A tyrosine on one of the target's strands sits in the middle of the site we are looking at, with a lysine and an arginine close by. The target is the bacterial large ribosomal subunit protein uL22.

Here is its sequence: MVSKALLKYTRTSPKKARVILDLIRGSGVEEAFATLASVKRRHAPIIAKLLKSAVANASEKGHTDTESLYIKEAYASQGPAIKRFRPRAMGRAYPRKRRTSHITLVLEERGL

And here is our starting design, an 89-residue minibinder: SEEDKRLAEKLKEEIREAAEEIKEGRSPKTVKKLEKVAERVFEESQDMPPDLGLSLLAFLYDKVKELGMLNNYQANIEILMDQIKEDYQ

Folding the sequences together gives this model.
Amino acid sequence: MVSKALLKYTRTSPKKARVILDLIRGSGVEEAFATLASVKRRHAPIIAKLLKSAVANASEKGHTDTESLYIKEAYASQGPAIKRFRPRAMGRAYPRKRRTSHITLVLEERGL
Amino acid sequence: SEEDKRLAEKLKEEIREAAEEIKEGRSPKTVKKLEKVAERVFEESQDMPPDLGLSLLAFLYDKVKELGMLNNYQANIEILMDQIKEDYQ
């Protein structure tokens, strides 16, 4: 593992995030940026920013050759539902929750 | 709301306390304390009025920058601030 970037509490479902993550898993970093730029999905820019962070983390560890970096792992974990102030008229029942996801990108250097 | 304002001030105080402990002696324990406070900030900032959430995230940003720890937090803070701004439009 060369680097890892984690984004907690992003406002998307894990399923919606995984649609985008499946497109870039296994791709070289440069190819993945191009894919993310072309995808017409609301959360693609957020994932691109997270990928940029993962590349920056690799550069800090001395891995400056981005052509050798690829996305080894790309996954979304379910975060808590986020709730806002709302009526408590029906006890603890409320009709609305916002799902969140924790998104993880793991970069590795191509070995050979 | 006044409850949100109190929570934001409480979390800012917790950030300040964790940062002071790191300045006094950086260790796995003090770093972990800041990580736990930051995670609460990440969660709570998304469930506050936008002005309060942005202020809280900016406060965390400034404190981790002072500690030389910005690279551990920067992307998460910036993305969460952008999410608040998009919702506020």

The binder meets that tyrosine, Tyr9, with its second and fourth helices. We compare each variant with the best design so far, which I'll call the reference. Every structure, and every gain, loss or tie, is a computational estimate rather than a measurement.

We begin with L80S, in the binder's fourth helix, where Leu80 rests against the target's Tyr9. The prediction is a regression from the reference. The complex has no reliable modelled arrangement, so I can only infer that serine is too small and polar to cover the ring as leucine does.

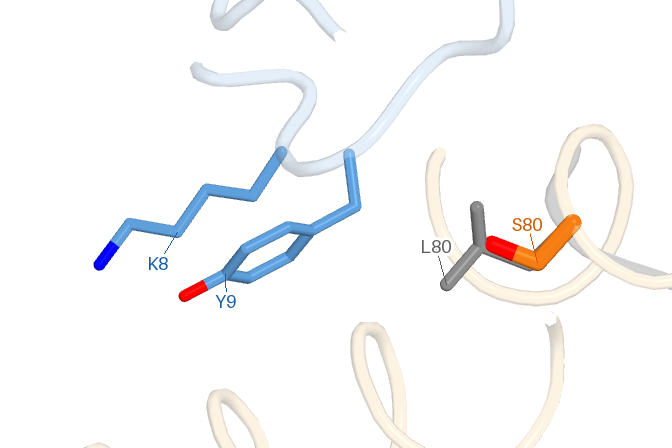
L80S is shown with the old side chain in gray, the new one in orange, and the target's Lys8 and Tyr9 in blue. Dashes in these pictures mark polar contacts in a single prediction; the text goes by what most predictions agree on, which may be fewer bonds.

N76L alters the same helix. The binder's Asn76 lies against the target's Leu7 and hydrogen-bonds to the backbone of its Lys8. Applied to this binder, the mutation is predicted to be highly detrimental to binding. No dependable pose emerges. Leucine is about the size of asparagine but its side chain cannot hydrogen-bond, which suggests that the amide matters.

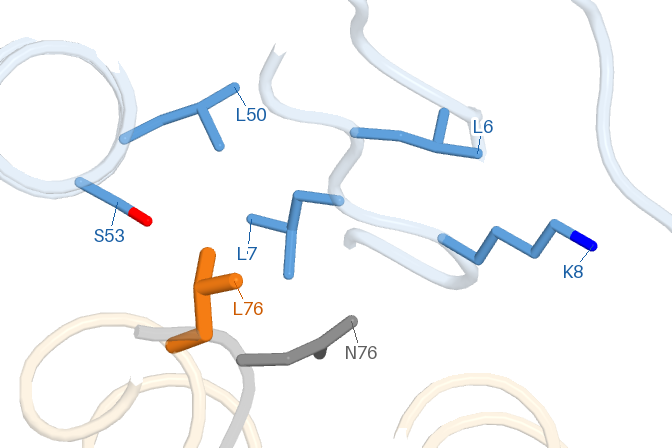
N76L is shown with the target's Leu6, Leu7 and Lys8.

Now take Q83M. The binder's Gln83, also in the fourth helix, touches target residues Thr10 and Arg11, hydrogen-bonding to the threonine and to the arginine's backbone. Against the reference, predicted binding is weaker. The binder's placement is uncertain, but methionine presumably offers the reach without the polar tip those bonds need.

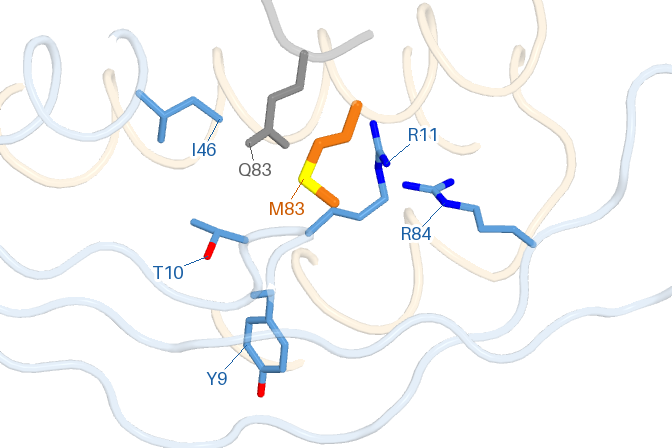
Q83M appears beside the target's Tyr9, Thr10 and Arg11.

Over in the second helix, F42Y adds a hydroxyl to the binder's Phe42, which leans on the target's Tyr9. With this variant, binding is expected to stay about level with the reference. The pose shifts, but the new ring still meets Tyr9, so the hydroxyl seems to add little. We keep phenylalanine.

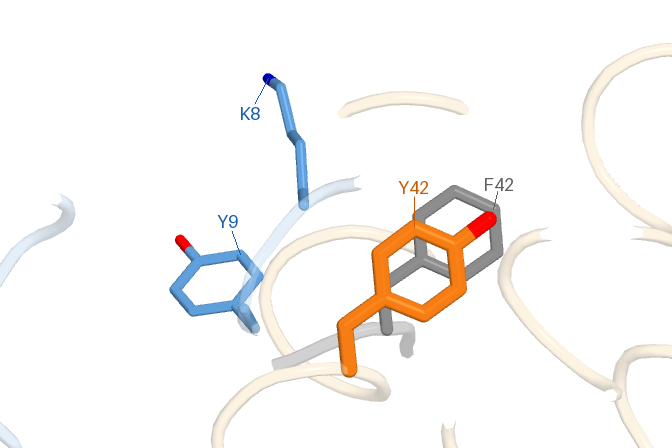
F42Y is drawn next to the target's Lys8 and Tyr9.

L80K puts a charge where the binder's Leu80 touches the target's Tyr9. This computes as a large regression from the reference. There is no trustworthy structure to inspect, though a lysine would plausibly be unwelcome so near the target's positive Lys8 and Arg11.

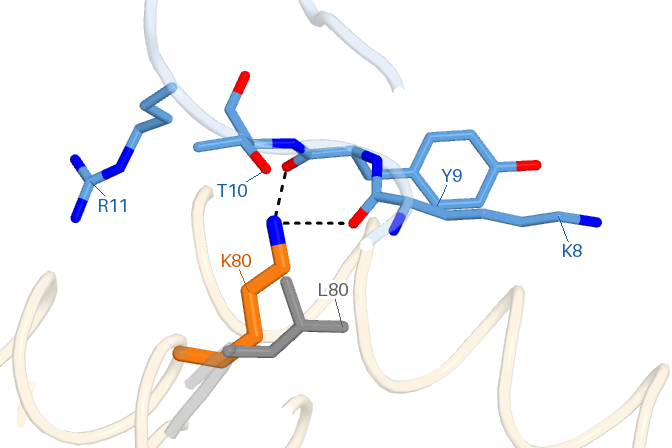
L80K is shown with the target's Lys8 through Arg11.

E78P replaces the binder's Glu78, which reaches from the fourth helix to lie along the target's Lys49 in a salt bridge. The mutation is predicted to be detrimental to binding, and the pose is unresolved. Proline removes the charge and tends to disrupt a helix, and either could be responsible.

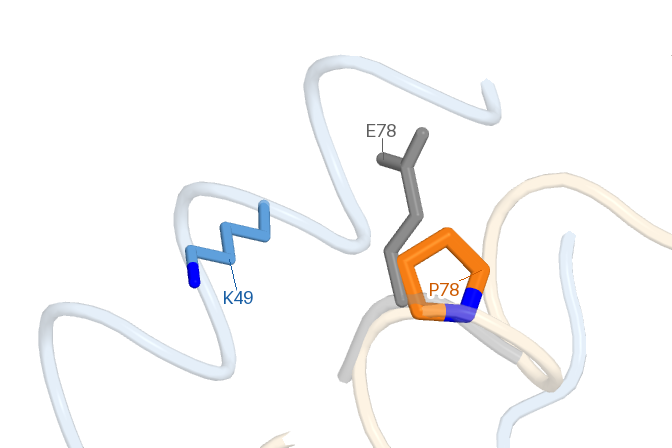
E78P appears with the target's Lys49.

With L80Y, an aromatic ring replaces the binder's leucine against the target's Tyr9. Compared with the reference, modelled binding is much weaker. The binder cannot be placed with confidence, but tyrosine may be too bulky. Together with serine and lysine, it points to a preference for a medium-sized hydrophobic side chain.

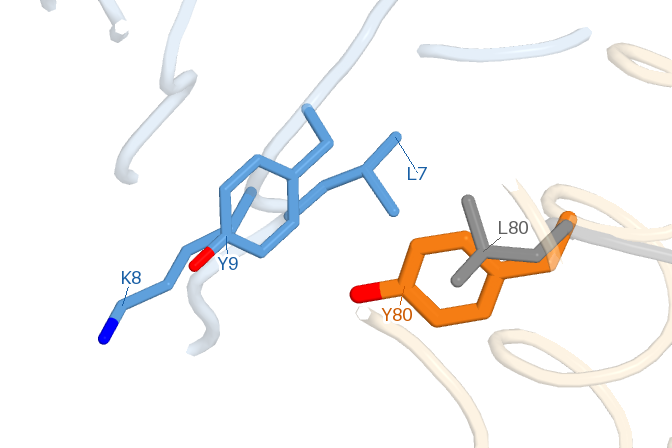
L80Y is drawn alongside the target's Leu7, Lys8 and Tyr9.

Q83K returns us to the binder glutamine that hydrogen-bonds to the target's Thr10 and Arg11. Once lysine is in place, binding is expected to decrease relative to the reference. We get no reliable contacts. Like methionine, lysine cannot reproduce an amide's ability to both donate and accept hydrogen bonds, and Arg11 may also repel it.

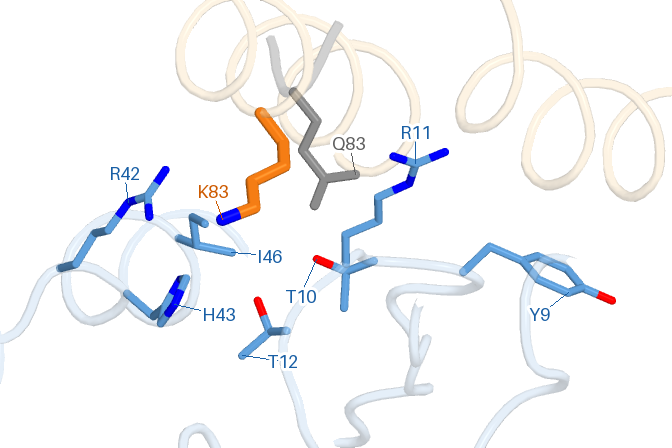
Q83K is shown among the target's Thr10, Arg11, Arg42 and Ile46.

N76W puts tryptophan where the binder's Asn76 meets the target's Leu7 and the backbone of Lys8. The estimate is a severe regression from the reference, with no convincing pose. Crowding may contribute, but what tryptophan shares with leucine here is the loss of the amide that bonds to the target's strand.

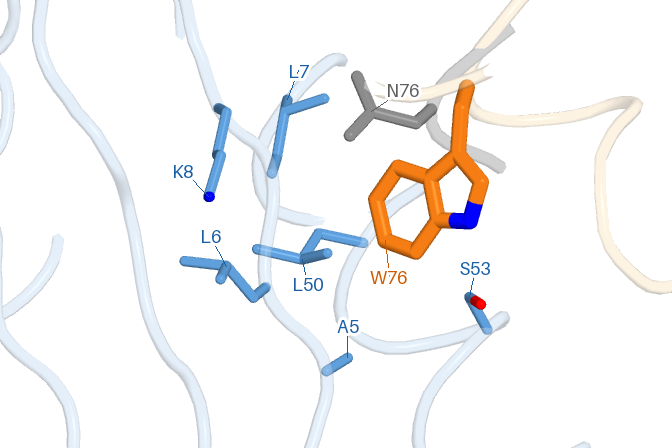
N76W appears with the target's Leu7, Lys8, Leu50 and Ser53.

Next is Q46L, in the second helix. The binder's Gln46 lies against the target's Arg11, with both side-chain and backbone hydrogen bonding. Applied here, the mutation is predicted to be roughly neutral for binding. Leucine loses those bonds but touches the target's Tyr9, Arg11 and Ile82, so nonpolar contact probably makes up the difference. Glutamine stays.

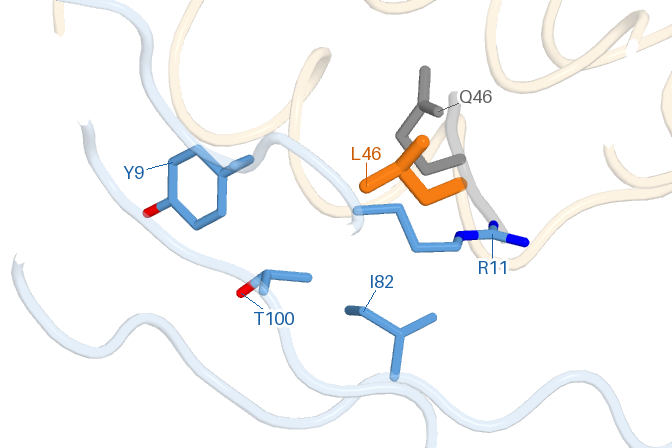
Q46L is drawn with the target's Tyr9, Arg11 and Ile82.

A75T enlarges the binder's Ala75, a fourth-helix residue that only grazes the target's Ser53. Variant versus reference: about equivalent, by prediction. Threonine now contacts the target's Lys49, while the backbone hydrogen bond between binder Gln46 and target Arg11 disappears. Perhaps these offset each other, and we retain alanine.

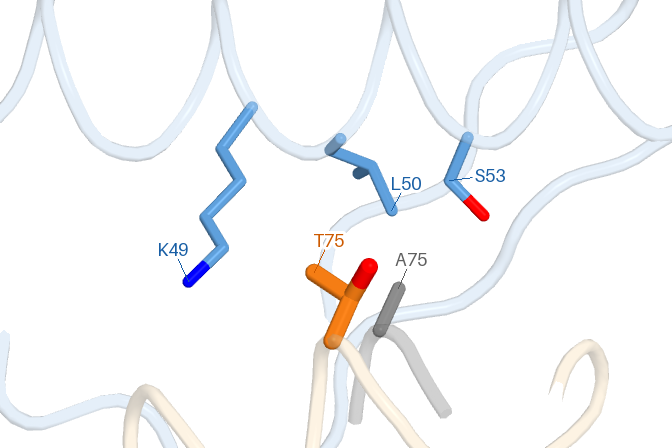
A75T is shown near the target's Lys49, Leu50 and Ser53.

S1P changes the binder's first residue, a loop serine with no lasting hold on the target. Binding is expected to remain roughly level with the reference. Proline makes no consistent contact either, which may be why, although the pose moves and binder Gln46 again loses its backbone bond with target Arg11. The starting design is still our reference.

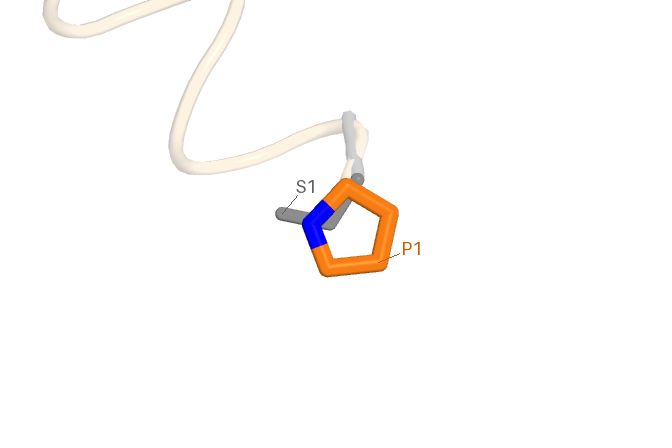
S1P is shown with the old binder laid onto the new pose and no target residue near enough to draw.

D47Q removes a charge from the second helix. The binder's Asp47 touches the target's Ile82 and Lys83 and hydrogen-bonds to the backbone of its Arg84. The prediction is a large improvement, and this variant becomes the reference. Gln47 keeps only the contact with Ile82. Elsewhere, binder Glu86 gains a salt bridge to target Arg11, while hydrogen bonding is lost between binder Gln46 and Arg11 and between binder Gln83 and target Thr10. A neutral side chain may sit more comfortably beside the greasy isoleucine, but the contacts don't explain so large a gain.

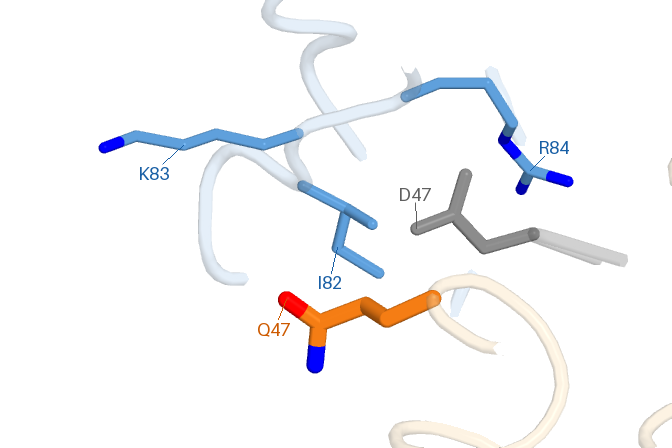
D47Q appears beside the target's Ile82, Lys83 and Arg84.

On that background, E39D shortens the binder's Glu39 in the second helix. It lies against the target's Lys8 and Tyr9, with a salt bridge to the first and a hydrogen bond to the second. The mutation is predicted to be beneficial for binding, and we carry it forward. Aspartate keeps those polar links and still touches Tyr9, possibly with less flexibility to give up on binding. The binder also gains a hydrogen bond from Gln47 to the backbone of target Lys83, and its Pro50 meets target Phe85.

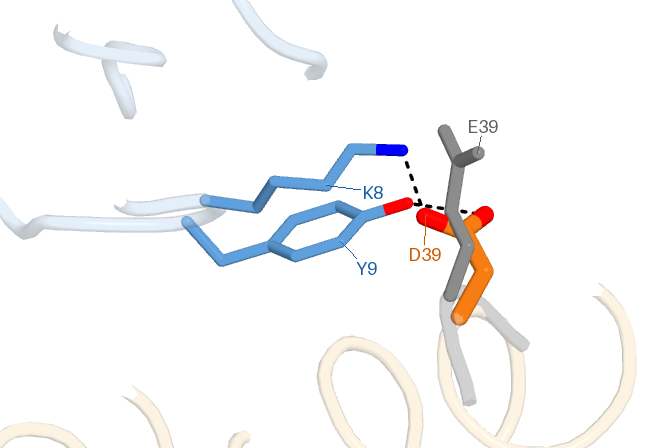
E39D is drawn with the target's Lys8 and Tyr9.

One turn along, E43Y replaces the binder's Glu43, which also rests on the target's Tyr9. Against the reference, computed binding is stronger, so this mutation joins the other two. The new tyrosine spans the target's Tyr9, Pro80 and Ile82, a largely nonpolar patch that probably suits a ring better than a carboxylate. Binder Gln46 gains a hydrogen bond to target Arg84, while binder Pro49 and Pro50 let go of target Phe85.

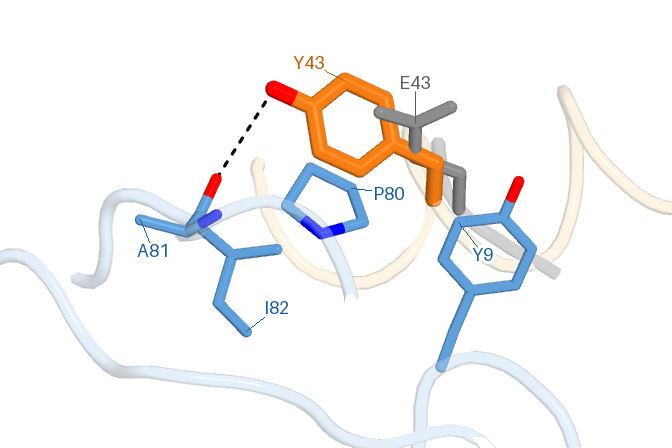
E43Y is shown with the target's Tyr9, Pro80, Ala81 and Ile82.

Now consider Q83I. In the current reference, the binder's Gln83 hydrogen-bonds to the target's Thr10 and to the backbone of Arg11, and lies against that arginine. With isoleucine there, binding is expected to decrease. Contact with Arg11 survives but the hydrogen bonds do not, the likely cost of every replacement we have seen here. Binder Gln46 also trades a bond to target Arg84 for one to Arg11, and binder Tyr88 loses its bond to the backbone of target Phe85. We keep glutamine.

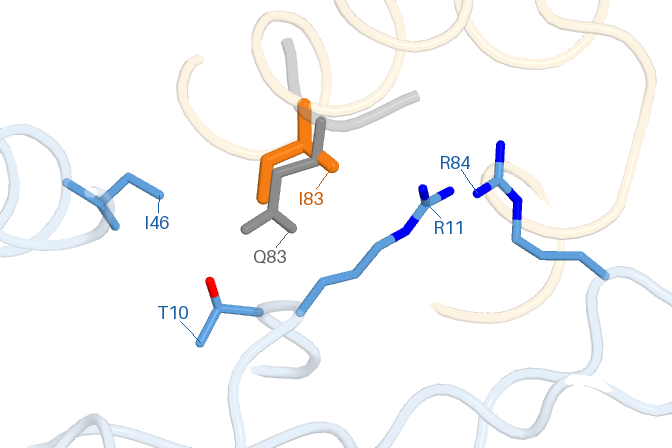
Q83I appears among the target's Thr10, Arg11, Ile46 and Arg84.

A75Q lengthens the binder's Ala75, which now brushes the target's Lys49 and Ser53. This is a predicted regression from the reference, so alanine stays. Glutamine hydrogen-bonds to Ser53, binder Asp82 and Asp87 gain salt bridges to target Lys49 and Arg42 respectively, and binder Asn76 settles against target Lys8. However, binder Asn71 loses its hydrogen bond to target Glu60, and binder Glu78 loses its packing and salt bridge with Lys49. The longer side chain may displace more valuable contacts than it creates.

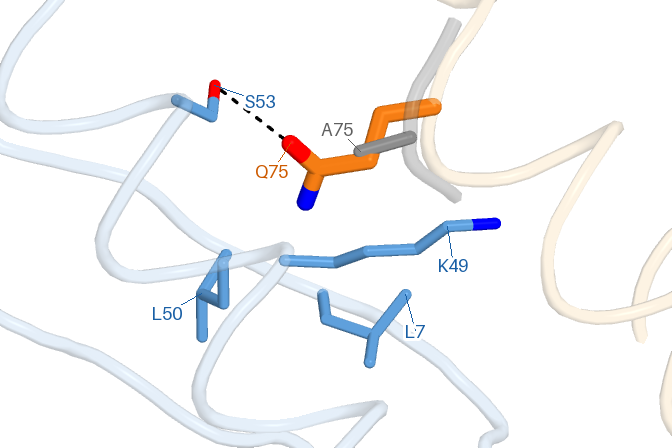
A75Q is drawn with the target's Leu7, Lys49, Leu50 and Ser53.

The best design overall, then, carries E39D, E43Y and D47Q. It is predicted to bind far better than the start, and its interface is modelled with confidence.

Here is its sequence: SEEDKRLAEKLKEEIREAAEEIKEGRSPKTVKKLEKVADRVFYESQQMPPDLGLSLLAFLYDKVKELGMLNNYQANIEILMDQIKEDYQ

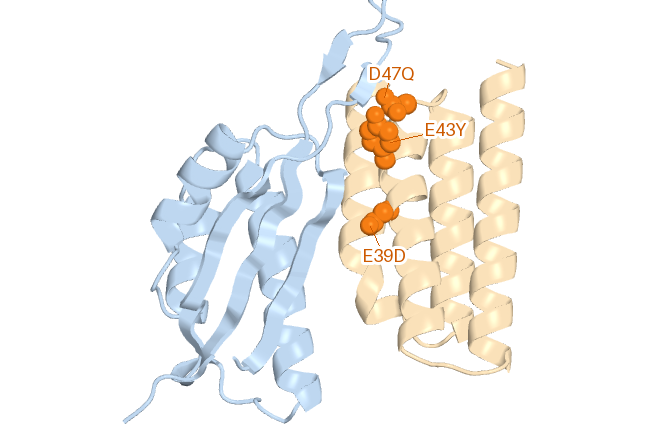
The whole final complex is shown with the target in pale blue, the binder in pale orange, and the side chains that differ from the start as orange spheres.

So what does this target want from a binder? Along the binder's second helix, the predictions favor surrounding the target's Tyr9: a short acid at 39 that also pairs with target Lys8, an aromatic ring at 42, and a tyrosine at 43 that extends to target Pro80 and Ile82. Beside that isoleucine, they prefer glutamine to aspartate at binder position 47, while 46 accepts either glutamine or leucine, at least in the starting design.

Along the fourth helix, they favor amides at 76 and 83 that hydrogen-bond to the target's backbone, leucine at 80, and something small at 75. The binder's Ile79 supplies nonpolar contact with the target's Leu7, Ile46 and Lys49, and acids answer the target's positive charges: binder Glu78 pairs with Lys49, and binder Glu86 and Asp87 with Arg11 and nearby arginines. What the predictions advise against in the binder is giving up the amide at 76 or 83, putting a small polar, positively charged or bulky aromatic residue at 80, extending 75 to glutamine, or placing proline in the helix at 78.